Mutating a nanobody against a GNAT-family N-acetylglutamate synthase

A loop tryptophan, next in sequence to a phenylalanine, marks this site on the Lishizhenia N-acetylglutamate synthase. Acidic helix residues and several strands also contribute to the surface.

Target sequence: MNLKNVLFFEAKHIGKPGMIREFHVKDTTPLLELFDANTPKYFHPEEKEDLKHYLENEVENYFVYTFENGLVAAGGINYKPEEHTAILSWDIVHPEFQGKGIGSELVKHRLHFIAQQRIYSRCIVRTSQLVYPFYLKHNFKLISKHPDFWAKGYDMYYMKLIFES

Starting nanobody: QVQLQESGGGLVQAGGSLRLSCAASGSVFRIYAMGWYRQAPGKQRELVAHSTRGGSTHYADSVKGRFTISRDNAKNTVYLQMNSLKPEDTAVYYCNAERERRGFGKVPYWGQGTQVTVSS

This is the structural model for those sequences.
Amino acid sequence: MNLKNVLFFEAKHIGKPGMIREFHVKDTTPLLELFDANTPKYFHPEEKEDLKHYLENEVENYFVYTFENGLVAAGGINYKPEEHTAILSWDIVHPEFQGKGIGSELVKHRLHFIAQQRIYSRCIVRTSQLVYPFYLKHNFKLISKHPDFWAKGYDMYYMKLIFES
Amino acid sequence: QVQLQESGGGLVQAGGSLRLSCAASGSVFRIYAMGWYRQAPGKQRELVAHSTRGGSTHYADSVKGRFTISRDNAKNTVYLQMNSLKPEDTAVYYCNAERERRGFGKVPYWGQGTQVTVSS
Repeated sequence: MNLKNVLFFEAKHIGKPGMIREFHVKDTTPLLELFDANTPKYFHPEEKEDLKHYLENEVENYFVYTFENGLVAAGGINYKPEEHTAILSWDIVHPEFQGKGIGSELVKHRLHFIAQQRIYSRCIVRTSQLVYPFYLKHNFKLISKHPDFWAKGYDMYYMKLIFES
Repeated sequence: QVQLQESGGGLVQAGGSLRLSCAASGSVFRIYAMGWYRQAPGKQRELVAHSTRGGSTHYADSVKGRFTISRDNAKNTVYLQMNSLKPEDTAVYYCNAERERRGFGKVPYWGQGTQVTVSS
């Protein structure tokens, strides 16, 4: 039994299945609420302005995960084509929905989307000292640690995945 | 977009001090990591000092103990205090701002540079 079938079976038992779709401007307020629900544990409050700016000005591909009429997770991709590099951007999962495979589904979706473009040799993510083990499970390697990068007490862990040709 | 204006360069004798300033405008200053780079003729631009948004600092080995980066968020200004200057510190000094964001790569912004000349 593959992971996709297991997730579909579980979603069917608690309502309609979860769905990944593209971000729309109407999602901005629910996304800011997702940010707040993860703050201060995963984000410093000052970073809310960074998310607002990102959603207004920097989105290239941004995906939301919906479940039972609610937005419960999100994550996107930004690109540096001249460096053959894709970047996983602004991964957020509502605390009540963490540990249920939703984050993994979003990462897999985005890695597939990147690979289909056949432009990028690597994917990076800039994550935190708390979240990096999640990306290790998705074959990202930890490259460097940067203390107080996002804010005091909020370190950046730079991670990279090399696509096999 | 952020615009950066350096000042405070000039001619100084070896052993002397200078304080460089970099005024930022056009954007919210505190969202940027700030740094100082330098470039001597015929050499590559090199990092001198860097400050993250969170206040961590990093210095090139050649300037540790002599140079100090600091920032004043109220004045939208970053400083480089340069003490015990040596002729090898002669270069054009550039202010740098990078928007450190969780999902987007760095977009570096550069000032126009200010000349520092240290005479022996």

All structures and binding changes here are computed predictions, not measurements. Numbering runs sequentially along each chain rather than following an antibody scheme. Each design mutates the parent sequence, meaning the best nanobody so far.

Problem: CDR3's Arg102 lies against target Phe43, Trp90 and Trp150 and forms a salt bridge with Glu47. What does R102Y do?

Solution: Computed binding goes down. No reliable pose emerges, but tyrosine's inability to keep the salt bridge is a plausible cause.

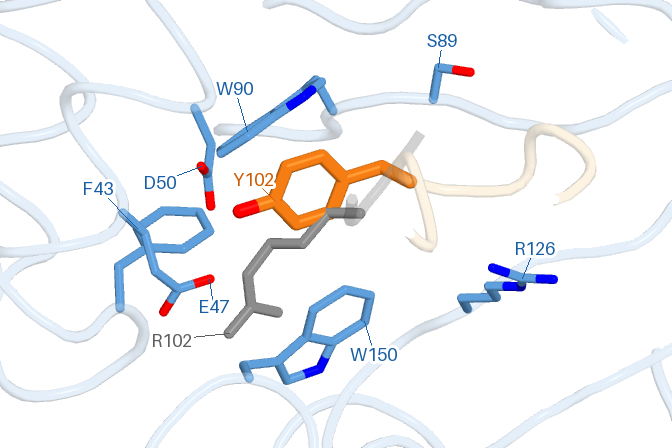
R102Y overlaid on the parent pose, old side chain gray and new orange, with target Phe43, Glu47, Trp90 and Trp150 in blue. Dashes in these pictures mark polar contacts in a single prediction; the discussion ignores those that don't recur across predictions.

Problem: CDR2's Thr52 hydrogen-bonds to the target's Asp148 backbone and touches Phe149. How does T52R fare?

Solution: It underperforms in silico. Its placement is uncertain, though arginine may be too long to reproduce threonine's close contacts.

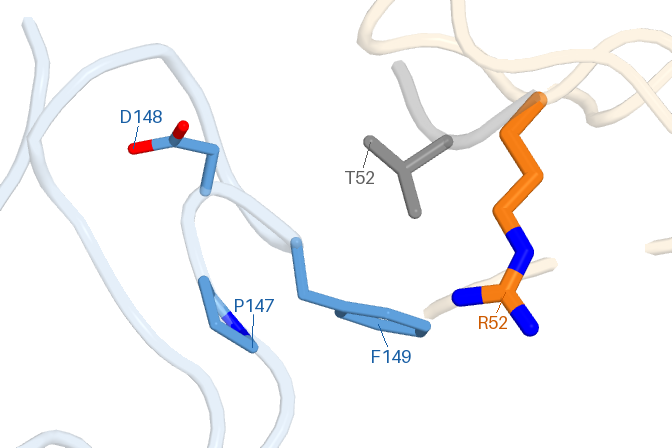
T52R beside target Pro147, Asp148 and Phe149.

Problem: In CDR2, Arg53 pairs with target Asp50, and Gly54 shares a backbone hydrogen bond with target Asp148. What follows from R53S with G54N?

Solution: The pair is predicted to weaken binding. Neither mutation is isolated, and there is no dependable pose to explain the loss.

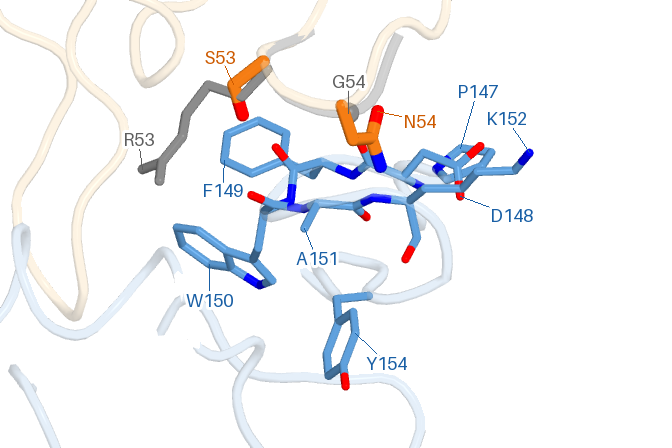
R53S and G54N overlaid on the parent pose, near target Pro147, Asp148 and Phe149.

Problem: CDR3's Glu100 rests against target Phe149. What happens with E100P?

Solution: Computed binding goes up, and E100P is kept. Pro100 touches target Phe149 and Trp150, while binder Arg102 gains a backbone hydrogen bond with target Trp90. Proline probably suits these aromatic rings better than a carboxylate and may stiffen the loop.

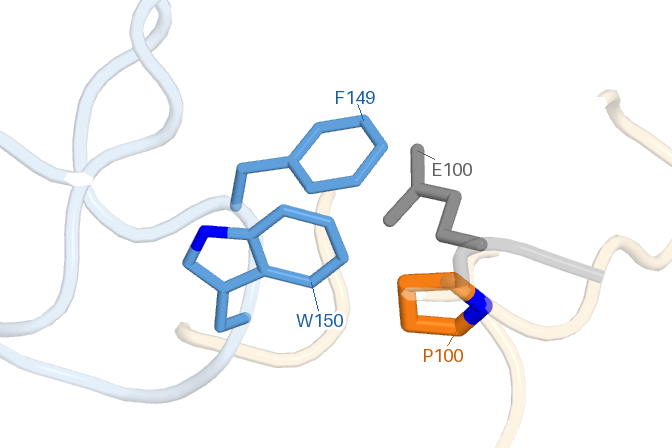
E100P with target Phe149 and Trp150.

Problem: The backbones of binder Gly54 and Gly103 hydrogen-bond to target Asp148 and Ser89, respectively. What about G54F with G103N?

Solution: The design falls far behind in the prediction. It has no trustworthy pose, and either new side chain could be obstructing a close approach.

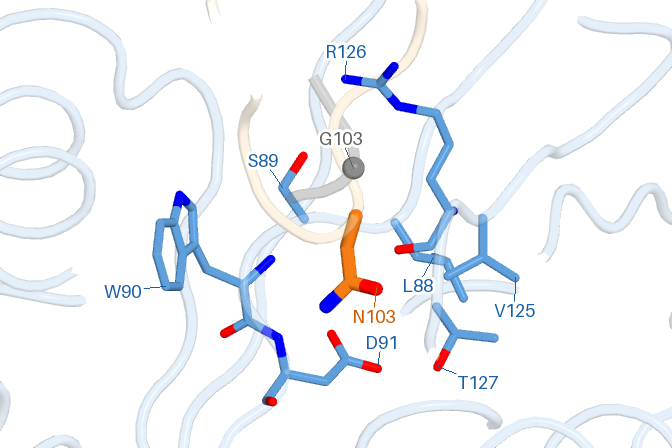
G103N near target Ser89, Trp90 and Arg126.

Problem: CDR1's Phe29 makes no consistent target contact. Does F29S matter?

Solution: It is predicted to strengthen binding and joins the parent sequence. Ser29 hydrogen-bonds to target Glu46, and the pose shifts, settling binder Arg30 against target His44, Glu46 and Glu47. These gains apparently outweigh losing binder Thr52's contacts and Arg53's bridge to target Asp50.

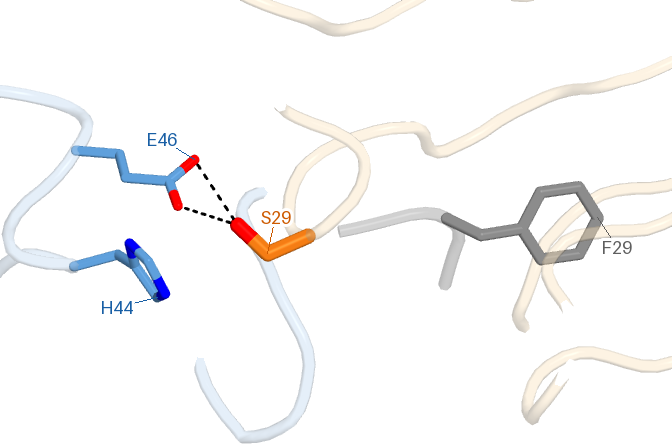
F29S near target His44 and Glu46, with the old binder overlaid on the new pose.

Problem: CDR1's Val28 has no lasting target contact, while CDR3's Phe104 touches target Asn78 and Ile87. What do V28T and F104W bring?

Solution: Computed binding is essentially unchanged, and neither is kept. Trp104 meets target Lys80, Ile87 and Arg126, Thr28 stays unengaged, and binder Arg30 leaves target His44. Gains and losses may cancel.

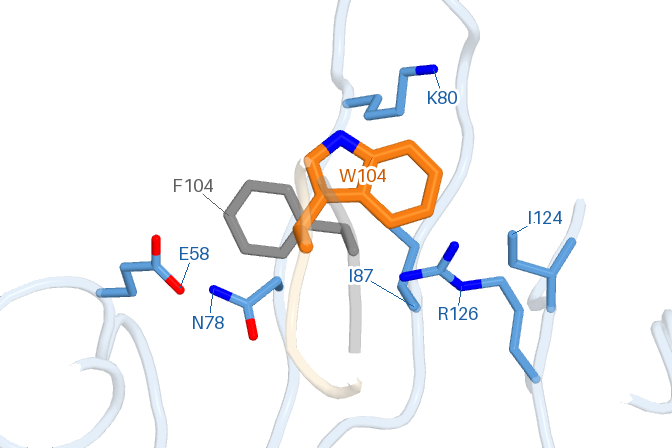
F104W among target Asn78, Lys80, Ile87 and Arg126.

Problem: Binder Arg30 touches target His44, Glu46 and Glu47 and forms salt bridges with Glu46 and Asp50. How does R30K fare alongside F104W, at the strand contact?

Solution: The design comes out behind in the prediction. Lys30 keeps the Asp50 bridge and bonds to Glu46's backbone, while Trp104 touches target Lys80 and Ile87. The lost Glu46 salt bridge may be the cost.

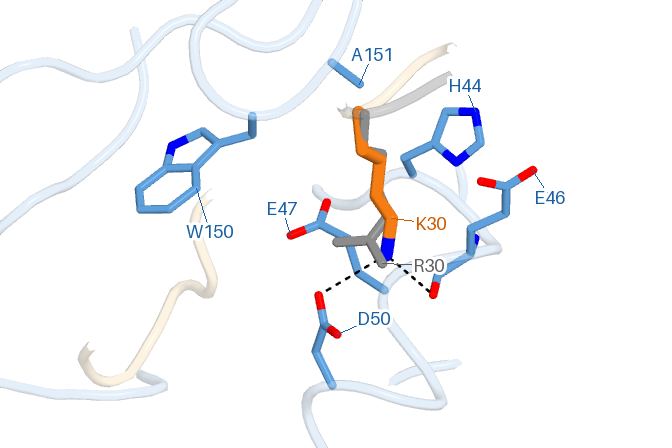
R30K with target His44, Glu46, Glu47 and Asp50.

Problem: Binder Arg101 touches target Asp50, pairs with Glu58 and bonds through its backbone to Arg126. What if R101A accompanies R30W, at the acidic patch?

Solution: Computed binding drops steeply. Trp30 touches target His44, Glu46 and Ala151, and Ala101 retains the Asp50 and Arg126 contacts. Both arginines' salt bridges vanish, as does binder Ser29's hydrogen bond, suggesting that packing cannot replace these polar interactions.

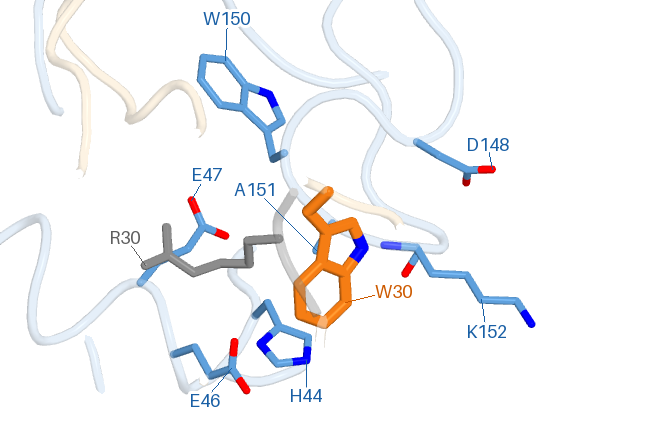
R30W near target His44, Glu46 and Ala151.

Problem: CDR1's Tyr32 touches target Asp148 and Phe149, and binder Gly103's backbone now bonds to target Arg126. What comes of Y32N with G103P?

Solution: The pair outperforms in silico and is carried forward. Asn32 still touches Phe149, while Pro103 keeps the backbone bond and nestles against target Tyr54, Asn78, Ile87 and Ser89. Its ring may fill spare space, although the credit cannot be divided.

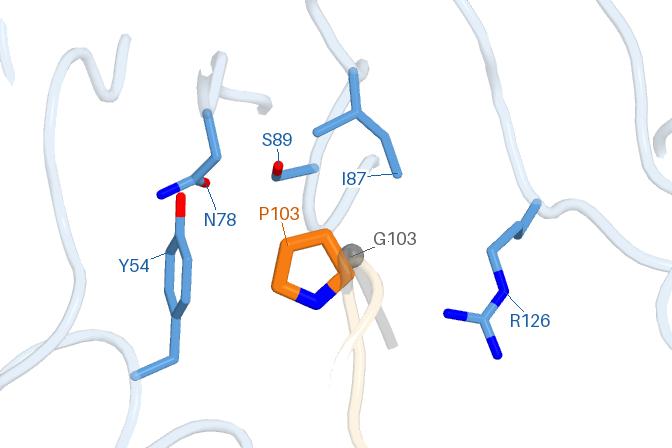
G103P among target Tyr54, Asn78, Ile87, Ser89 and Arg126.

Problem: Binder Arg30 bridges target Glu46 and Asp50, while binder Gly54 now only grazes target Pro147. How do R30H and G54Q perform?

Solution: They are predicted to be very damaging. His30 touches target Phe149 instead of the acids, Gln54 finds no stable partner, and binder Asn32 loses Phe149. Histidine, shorter and mostly neutral, probably substitutes poorly for arginine.

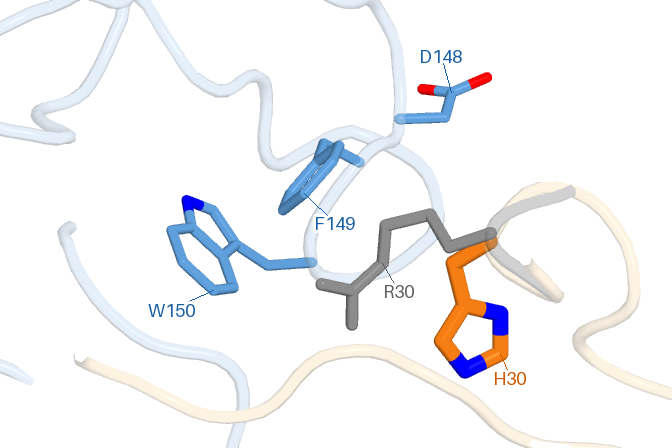
R30H near target Asp148, Phe149 and Trp150, with the old binder overlaid on the new pose.

Problem: In CDR3, Phe104 contacts target Asn78, Lys80 and Ile87, and Gly105 brushes target Arg126. What do F104W and G105I do?

Solution: Computed binding rises, and both are kept. Trp104 adds target Tyr79 and Ile124 to the existing contacts. Ile105 has no persistent target partner, so any contribution is probably indirect, perhaps through loop shape.

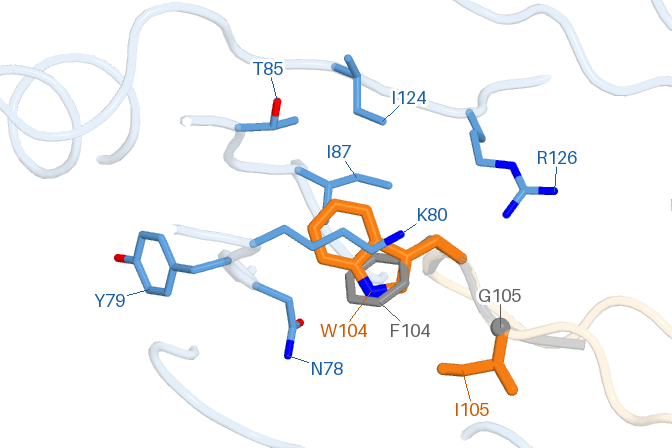
F104W and G105I with target Asn78, Tyr79, Lys80, Ile87 and Ile124.

Problem: Binder Arg53 bonds to the target's Asp148 backbone and lies against Asp148 and Ala151. What does R53N change?

Solution: It is predicted to weaken binding. Asn53 keeps the Asp148 interactions but loses Ala151, so arginine's reach seems useful, despite contacts gained elsewhere.

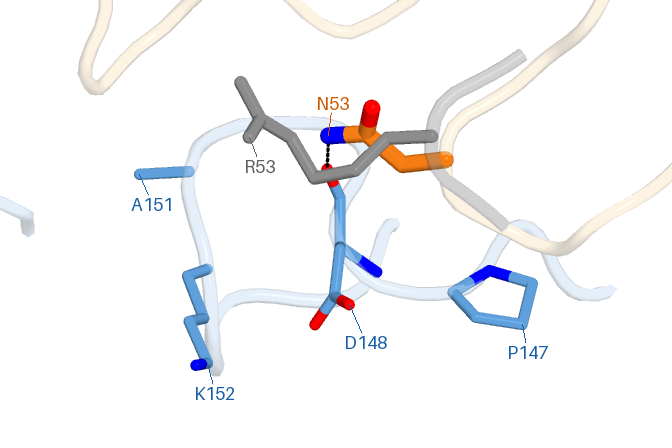
R53N beside target Asp148 and Ala151.

Problem: Binder Arg30 still bridges target Glu46 and Asp50 and touches Glu47. What does R30K do alone?

Solution: Computed binding falls sharply. Lys30 pairs with Asp50 and bonds to Glu46's backbone, but loses the Glu46 salt bridge and Glu47 contact. Arginine's broad guanidinium group probably spans these acids as lysine's single amine cannot.

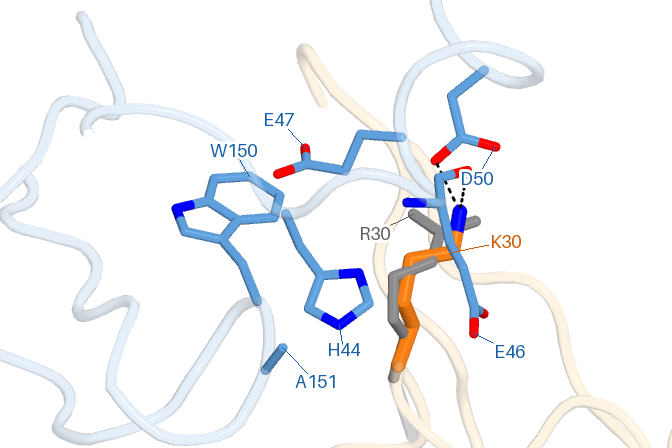
R30K beside target Glu46, Glu47 and Asp50.

Problem: With binder Arg30 at those acids and Gly54 skimming target Pro147, how does R30K combine with G54S?

Solution: The design underperforms badly in silico. Lys30 leaves the acids for target Trp150, and Ser54 holds no regular contact. The missing salt bridges are a likely cause.

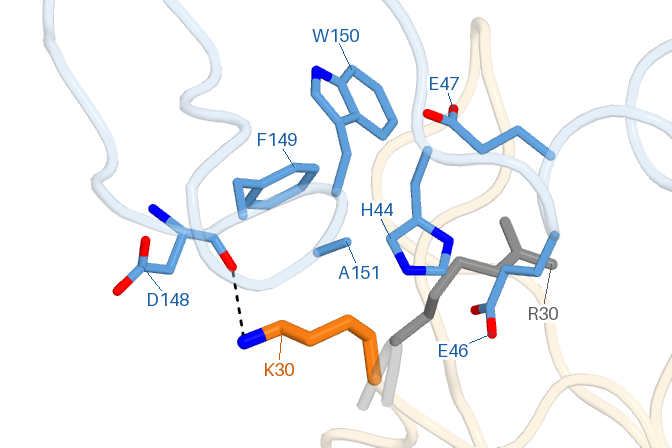
R30K with target Glu46, Glu47 and Trp150.

Problem: Binder Gly54 has just that marginal contact with target Pro147. What about G54S by itself?

Solution: It is predicted to be tolerated, with no clear change, and is not adopted. Ser54 rests against Pro147. This suggests that R30K drove the preceding loss.

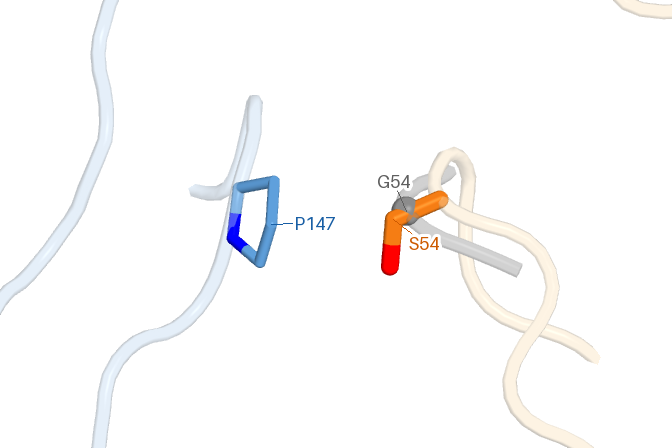
G54S beside target Pro147.

Problem: Binder Asn32 touches target Phe149. How does N32T fare?

Solution: It is predicted to weaken binding greatly. Thr32 disengages, and binder Arg30 trades target Glu46 and Glu47 for Trp150 and Ala151. Branched threonine may reshape CDR1 and misdirect that arginine.

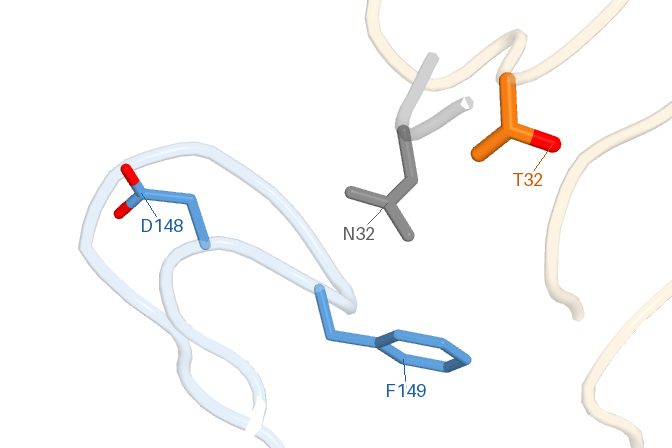
N32T near target Asp148 and Phe149.

Problem: Binder Gly54 grazes target Pro147, and binder Ile105 has no consistent target contact. What results from G54S with I105G?

Solution: Computed binding goes down. Ser54 is unengaged, Gly105 brushes target Arg126 and Phe149, and binder Trp104 loses target Ile124. Since G54S alone is neutral, isoleucine probably helps to position the tryptophan.

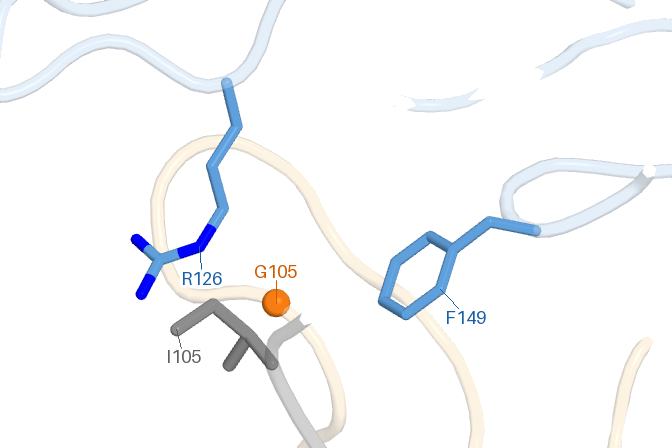
I105G near target Arg126 and Phe149, with the old binder overlaid on the new pose.

The best design carries F29S, Y32N, E100P, G103P, F104W and G105I. Its interface is modelled with confidence, and it is predicted to bind far better than the starting nanobody.

Final sequence: QVQLQESGGGLVQAGGSLRLSCAASGSVSRINAMGWYRQAPGKQRELVAHSTRGGSTHYADSVKGRFTISRDNAKNTVYLQMNSLKPEDTAVYYCNAERPRRPWIKVPYWGQGTQVTVSS

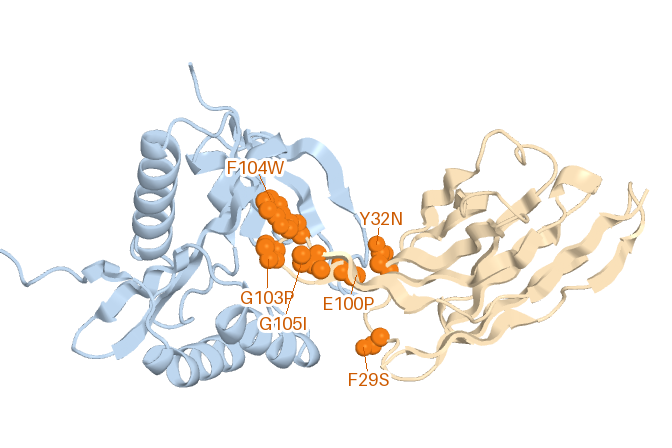
The final complex, target pale blue and binder pale orange, with mutated side chains as orange spheres.

The predictions favor arginines facing the target's acidic helices. Binder Arg30 pairs with target Glu46 and Asp50, while binder Arg99, Arg101 and Arg102 pair with target Asp50, Glu58 and Glu47, respectively. Arg102 also lies among the target's aromatic rings, and a small hydrogen-bonding serine suits binder position 29.

They also favor CDR3 prolines at 100, against target Phe149 and Trp150, and at 103, against the strands, followed by a large aromatic Trp104 supported by Ile105. Along the target loop from Asp148 to Ala151, they prefer binder Asn32 and the long Arg53.

The changes to avoid, by these predictions, are replacing binder Arg30, even with lysine, and introducing Thr32, Arg52, Asn53 or Tyr102. Position 54 tolerates serine, while larger residues there appear only in double mutants that fall behind.